# Exploring a minibinder's interface with a Nudix hydrolase domain

The target is a Nudix hydrolase domain-containing protein: MYPRAKAFGIAIHHGRLLVQEYHTGDETYYRPLGGSIELGEKSAHTVIREFQEELHTEVEITNYLGCLENIFHLDGEIGHEIIQLYSLRLLDTSLYEMEKMNIQDEQTVSYAKWIPITAFIQKEKVLYPDGILNYIQKKKDEIL

The starting design is a 75-residue minibinder: GNFPPPDEDDERRERRRERRRRRREREDEMDEEIREMAEMFNELIENAEDDGVTDEEVDEVFIEFLDLLDEIQRQ

In silico complex, binder last:
Amino acid sequence: MYPRAKAFGIAIHHGRLLVQEYHTGDETYYRPLGGSIELGEKSAHTVIREFQEELHTEVEITNYLGCLENIFHLDGEIGHEIIQLYSLRLLDTSLYEMEKMNIQDEQTVSYAKWIPITAFIQKEKVLYPDGILNYIQKKKDEIL
Amino acid sequence: GNFPPPDEDDERRERRRERRRRRREREDEMDEEIREMAEMFNELIENAEDDGVTDEEVDEVFIEFLDLLDEIQRQ
């Protein structure tokens, strides 16, 4: 068992964050789009590849935002993610007008959505990984 | 008979309770301030298209909102 290497893309439009919606039981939670870094792959390319696979869009990586370490306990086990964060723009601009987008690279039906960041700040909706909101606040000038 | 003076451990315990109470009160006030700011920002964004607000202006307001949020959380 060892840490998992991940990379996420941060896109913000009109105060809304692009996130993937997940369901477990009656609960709903959200994460930025991205995925696992493949062997031999630079993390910026991970973000580009994942956005092409999931949303069928090219992206422009605008800034490297840094690394977020996410360590959590679930059911007596340690989860550990090392996450490279990038800001980006979607080159398929029609996606900025969609409230709900199908995620194509999943075994189950799932959706990407533009969710107001205020909903996460007010804890009306749950955003993972922990610490991502503080990261966005700190790096806002690099994201927008 | 005199009332016995509070012993030193009781006074320390009471001061700790009061500090915890004041911390909770400050946290509650901060949460309410954040809620009010978020509601104001959401209203501005909701009305942006109808009011002719440009994408750049929306981003500027959002950055200002995040600056204010950061200021509140540092207090």

The target's site runs from a loop carrying His14 and Gly15, across the hydrophobic Ile12, Ile117, Ile121 and Leu144, to the polar Thr118, Gln122, Gln137 and Lys140. The binder meets it with two helices.

None of these binders has been made or tested, so all structures and binding effects are predictions. Each mutant is built from and compared with the working design, the best so far. Target residues are labelled as such; all others are the binder's.

## R23V

Arg23, in helix 1, has no lasting contact with the target. What does valine do here?

Result: Computed binding holds level, and the starting design stays. Val23 is equally uninvolved.

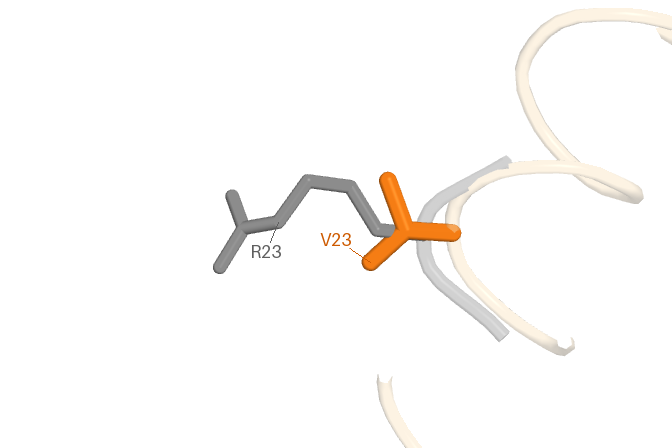
R23V, with the old side chain gray and the new one orange; target residues, blue elsewhere, are too distant to appear. In every panel, a dashed line is a polar contact in that particular model; the text counts only contacts that most of the models share.

## A38S

Ala38, in helix 1, rests against target Thr118 and Gln122. What if serine adds a hydroxyl?

Result: The modelled interaction gets stronger, and A38S joins the working design. Ser38 keeps both partners, and its hydroxyl may suit their polar side chains. Elsewhere, Glu49 gains a hydrogen bond to target His14 and a salt bridge to target Arg16, while Asp55 and Asp67 lose some packing.

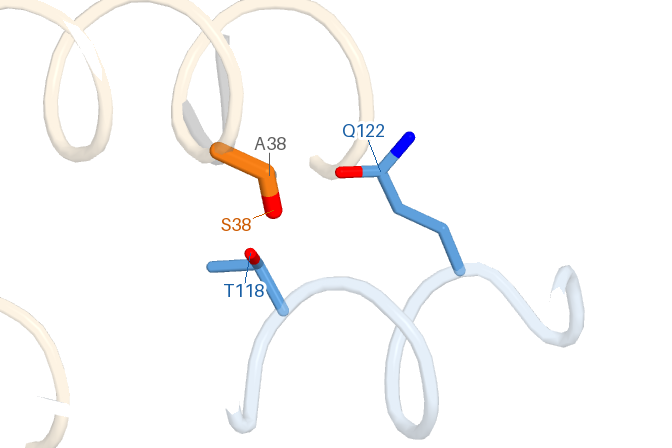
A38S beside target Thr118 and Gln122.

## D55A and L69M

In helix 2, Asp55 hydrogen-bonds to target His14, and Leu69 lies against target Ile121 and Gln137. How do alanine and methionine compare?

Result: The mutant is far less likely to bind, by the model, and is dropped. It has no reliable placement on the target. Alanine cannot make Asp55's hydrogen bond, but either substitution could be responsible.

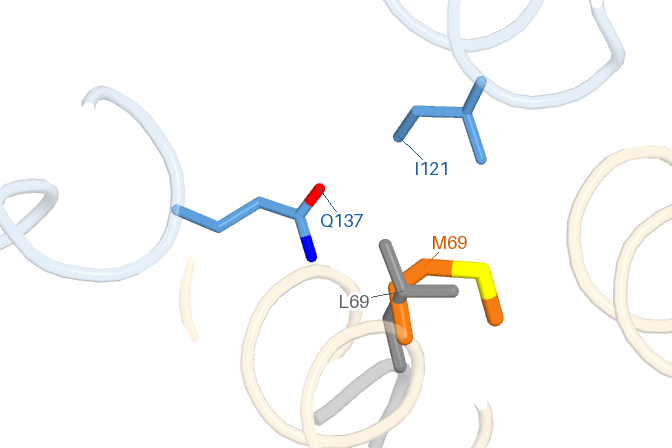
L69M beside target Ile121 and Gln137.

## N42D and I45V

In helix 1, Asn42 hydrogen-bonds to target Thr118, and Ile45 leans on target His14. What follows from making one acidic and the other shorter?

Result: Computed binding hardly moves, and neither is kept. Asp42 preserves the hydrogen bond, while Val45 only grazes target His14. Asp55 regains packing there, but Glu49 loses its polar links and Phe41 leaves target Thr118.

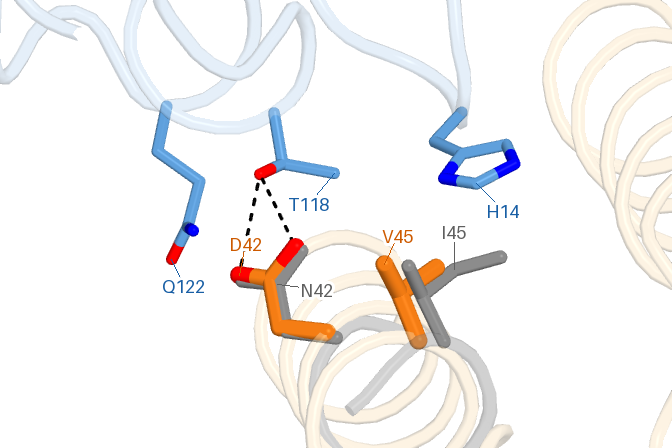
N42D and I45V with target His14, Thr118 and Gln122.

## V58P and L69K

Val58 sits against target His14, and Leu69 against target Ile121 and Gln137. What happens with proline and lysine?

Result: The pair is predicted to be very harmful and is discarded. No dependable complex emerges. Proline may disrupt helix 2, and lysine may put a charge beside a hydrophobic surface.

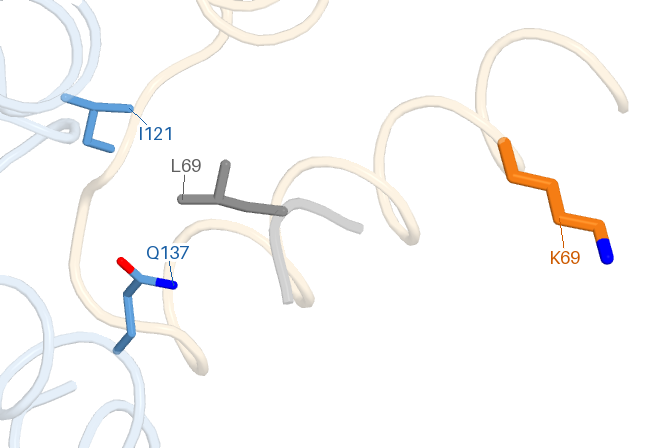
L69K overlaid on the earlier design's pose, with target Ile121 and Gln137.

## R35K, I45V and D67L

Arg35 brushes target Gln122, Ile45 meets target His14, and Asp67 forms a salt bridge with target Lys140. How do lysine, valine and leucine fare?

Result: Computed binding goes down sharply, the binder's position becomes uncertain, and nothing is kept. Leucine cannot form the salt bridge, a plausible cause that this mutant does not isolate.

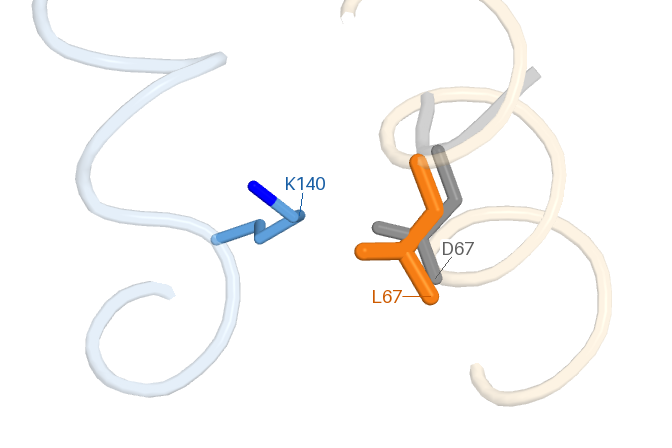
D67L beside target Lys140.

## E49S, F65H and L69M

Glu49 links to target His14 and Arg16, Phe65 covers target Thr118 and Ile121, and Leu69 meets target Ile121 and Gln137. What do serine, histidine and methionine bring?

Result: The modelled interaction gets much weaker, so the working design stands. With no trustworthy structure, the cause is open: lost charge pairing and poorer hydrophobic cover are both candidates.

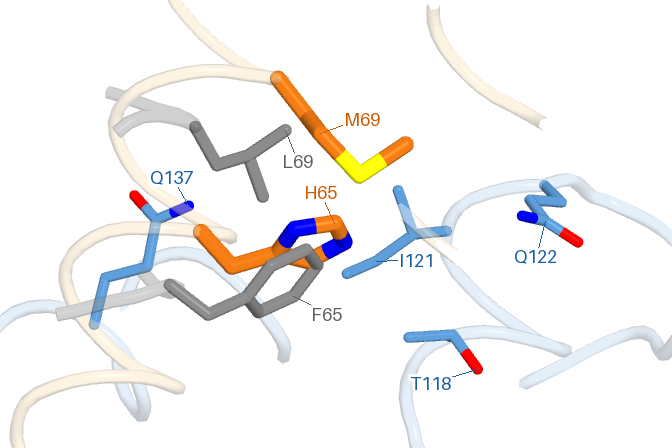
L69M and F65H with target Thr118, Ile121, Gln122 and Gln137.

## L69A

What if the only change is to trim Leu69, the neighbour of target Ile121 and Gln137, to alanine?

Result: Computed binding goes down steeply, and leucine stays. Ala69 loses target Ile121 and only skims target Gln137. Glu49's salt bridge also goes, though Asp55 and Asp67 regain packing. In this background, alanine seems unable to reach the hydrophobic patch.

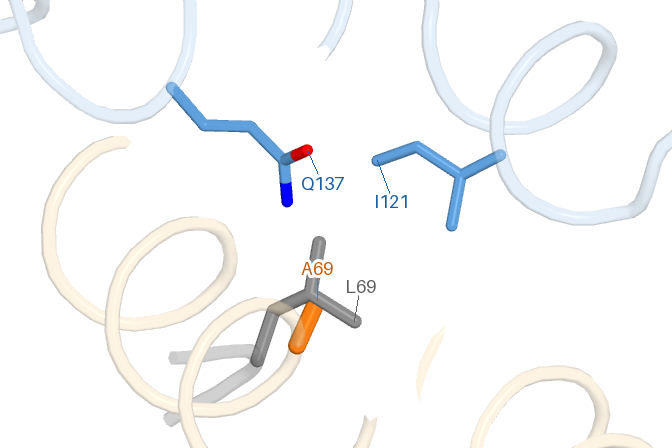
L69A beside target Ile121 and Gln137.

## I45V and F65Y

Ile45 contacts target His14, while Phe65 spans target Thr118 and Ile121. How does a valine and tyrosine pairing do?

Result: This mutant is more likely to bind, by the model, and becomes the working design. Tyr65 keeps target Thr118 but not Ile121, and Val45 just brushes target His14. Glu49, Phe41 and Asp55 shift as they do with N42D and I45V. That pair's neutral outcome points toward tyrosine, whose hydroxyl may suit a partly polar surface, but F65Y is not tested alone.

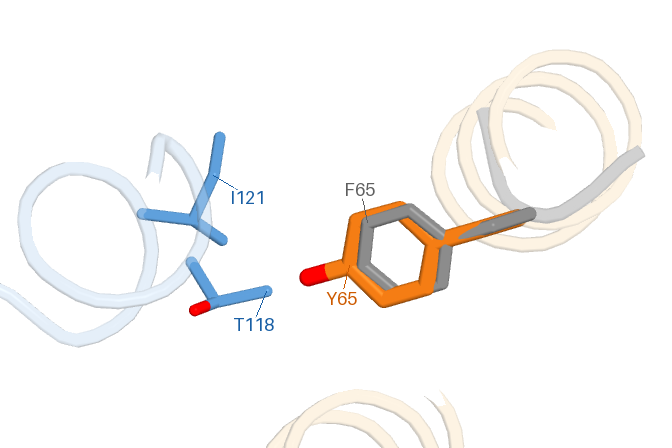
F65Y beside target Thr118 and Ile121.

## V61A

Val61 lies in helix 2 without consistently touching the target. Does alanine make a difference?

Result: The substitution is predicted to be harmless but is not adopted. Ala61 also stays clear of the interface.

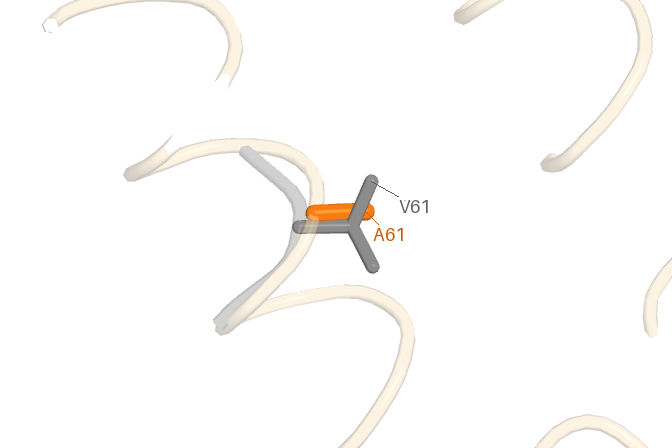
V61A, with no target residue near enough to draw.

## D59I and D70E

Asp59 lightly touches target His14 and Leu144, as Asp70 does target Gln137. What comes of isoleucine and glutamate?

Result: By the model, binding becomes far less likely, and both aspartates stay. The binder finds no well-defined position, and the faint original contacts don't explain so large a loss.

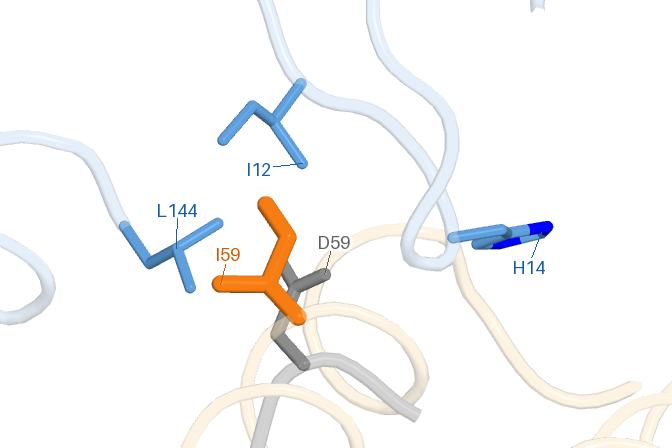
D59I overlaid on the earlier design's pose, with target Ile12, His14 and Leu144.

## R35K, V58I and L69A

Arg35 grazes target Gln122, Val58 rests on target His14, and Leu69 contacts target Ile121 and Gln137. What about lysine, isoleucine and alanine together?

Result: Computed binding goes up, and all three enter the working design. Lys35 and Ile58 keep their predecessors' contacts. This time Ala69 reaches target Ile121, and Tyr65 settles against it too. Since L69A alone is predicted to be very harmful in the earlier background, its effect probably depends on its neighbours. No single substitution can take the credit.

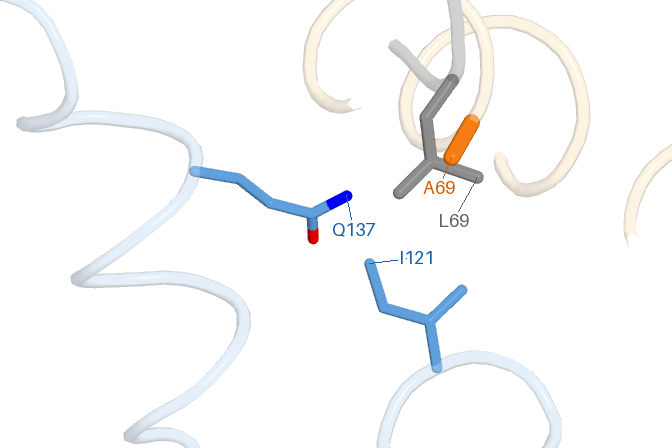
L69A with target Ile121 and Gln137.

## E18K, N42D and D50K

Glu18 and Asp50 have no regular target partner, while Asn42 hydrogen-bonds to target Thr118. What do two charge reversals and an aspartate do?

Result: The modelled interaction is about the same, and none is carried forward. Both lysines remain off the interface, and Asp42 maintains the hydrogen bond.

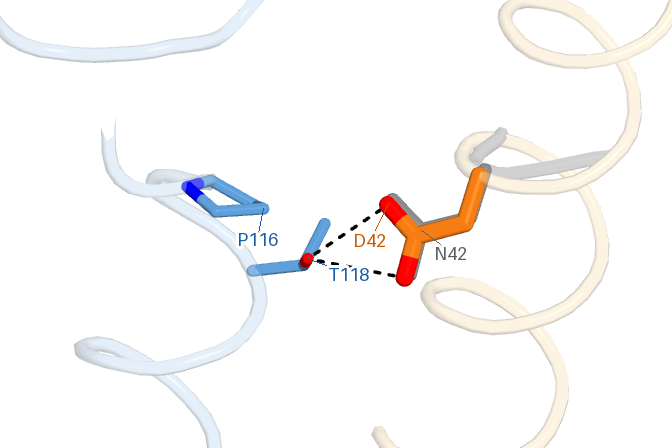
N42D beside target Pro116 and Thr118.

## Y65S

Tyr65 lies across target Thr118 and Ile121. How does serine, a smaller hydroxyl-bearing residue, compare?

Result: The modelled interaction gets far weaker, so tyrosine stays. Ser65 makes no lasting contact. Asn42 loses target Thr118, although Ser38 gains a hydrogen bond to it. The ring's broad surface probably supplies packing that a hydroxyl cannot replace.

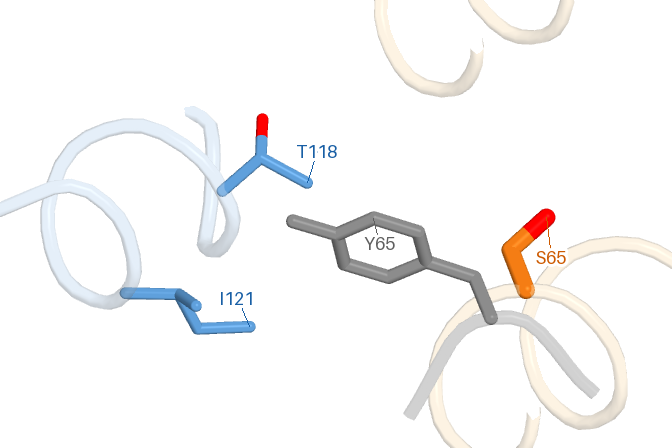
Y65S beside target Thr118 and Ile121.

## N42Y

Asn42 both nestles against target Thr118 and hydrogen-bonds to it. What does a tyrosine do there?

Result: Computed binding goes down, and asparagine stays. Tyr42 touches target Gly15, Pro116 and Thr118, and hydrogen-bonds to that glycine's backbone. The bond to target Thr118 disappears, however, as does Ser38's contact with target Gln122. The added contacts apparently fail to repay these losses.

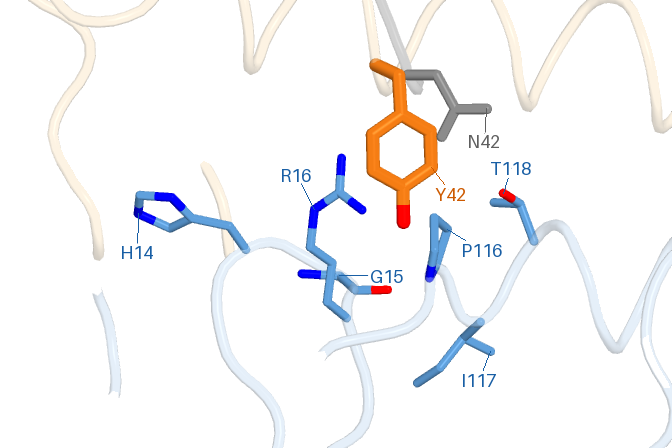
N42Y with target His14, Gly15, Arg16, Pro116, Ile117 and Thr118.

## N42D and D70S

Asn42 bonds to target Thr118, and Asp70 skims target Asn134 and Gln137. What changes with aspartate and serine?

Result: Computed binding is essentially unchanged, and the working design stands. Asp42 retains the hydrogen bond, while Ser70 remains marginal, just reaching target Gln137.

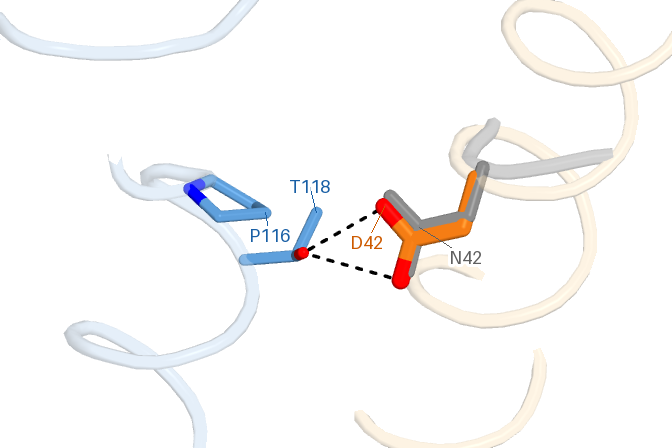
N42D with target Pro116 and Thr118.

## I58Q, F62W and Y65I

Ile58 meets target His14, Phe62 sits among target Gly15, Ile117 and Leu144, and Tyr65 covers target Thr118 and Ile121. How do glutamine, tryptophan and isoleucine fare?

Result: The trio is predicted to be very harmful and is dropped. No convincing bound structure appears. Tryptophan may be too bulky, or isoleucine a poor stand-in for a ring, but the three effects cannot be separated.

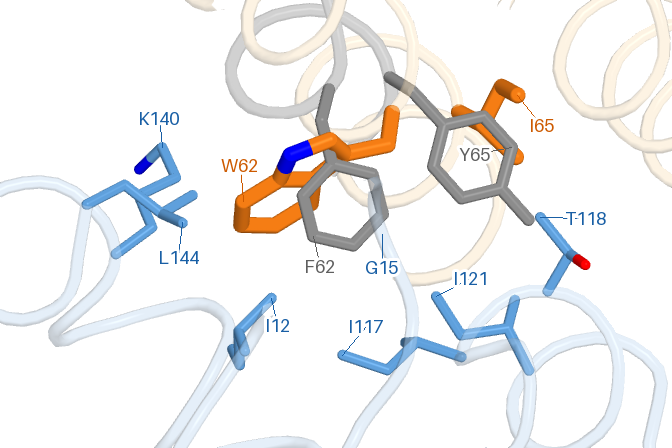
F62W and Y65I overlaid on the earlier design's pose, with target residues including Gly15, Ile117, Thr118, Ile121 and Leu144.

## R24D, N42D and D70S

Arg24 has no settled target contact, Asn42 bonds to target Thr118, and Asp70 brushes target Asn134 and Gln137. What if the first two become aspartate and the third serine?

Result: The mutant is about as likely to bind, by the model, and is not kept. Asp42 and Ser70 behave as before, and Asp24 finds no target partner.

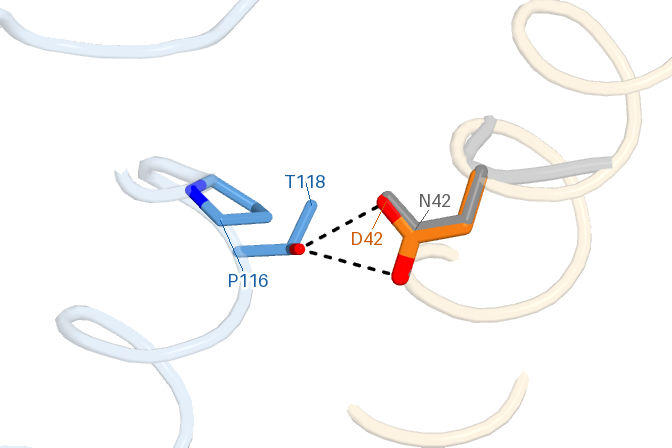
N42D near target Pro116 and Thr118.

## N42K, F62Y and Q73S

Asn42 bonds to target Thr118, Phe62 contacts target Gly15, Ile117 and Leu144, and Gln73 grazes target Ile121 and Gln137. What do lysine, tyrosine and serine produce?

Result: Computed binding goes down heavily, with no reliable docking arrangement, and nothing is kept. Lysine may lose the hydrogen bond, or tyrosine may bury a hydroxyl in hydrophobic surroundings.

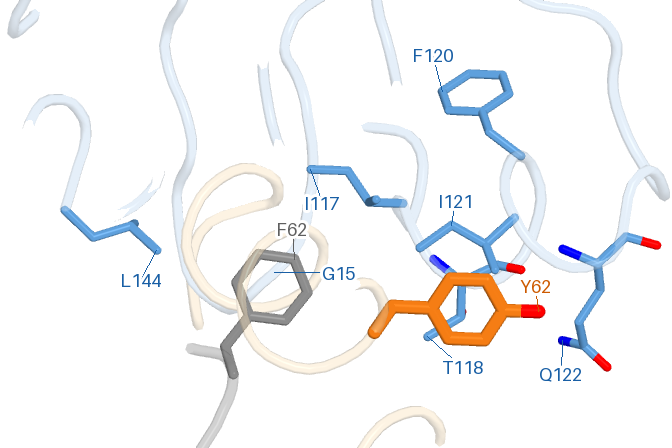
F62Y overlaid on the earlier design's pose, with target residues including Gly15, Ile117 and Leu144.

## The final design

The best design carries R35K, A38S, I45V, V58I, F65Y and L69A: GNFPPPDEDDERRERRRERRRRRREREDEMDEEIKEMSEMFNELVENAEDDGVTDEEIDEVFIEYLDLADEIQRQ

Its interface is confidently predicted, and its modelled interaction is much stronger than the starting design's.

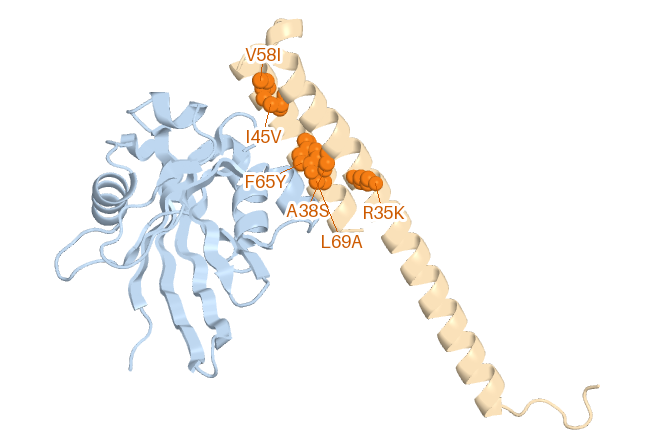
The final complex, with the target pale blue, the binder pale orange and side chains that differ from the start as orange spheres.

## What this target wants

The predictions favor an aromatic centre on helix 2: Phe62 against target Gly15, Ile117 and Leu144, and Tyr65 across target Thr118 and Ile121. The evidence is firmest at position 65, since Phe62 is only changed alongside other residues. Position 69 appears to need a nonpolar side chain that reaches target Ile121, with the suitable size depending on its neighbours.

On helix 1, they favor compact polar residues by target Thr118: serine at 38, and asparagine or aspartate at 42. At the edges, hydrophobic Ile58 and hydrogen-bonding Asp55 hold target His14, while Ile63, Leu66 and salt-bridging Asp67 surround target Lys140.

The predictions argue against serine at 65 and tyrosine at 42. Combined substitutions also suggest caution about proline in helix 2 and about replacing Asp55, Asp59, Phe62 or Asp67. The substitutions tried at positions 18, 23, 24, 50 and 61, all off the interface, leave computed binding about where it is.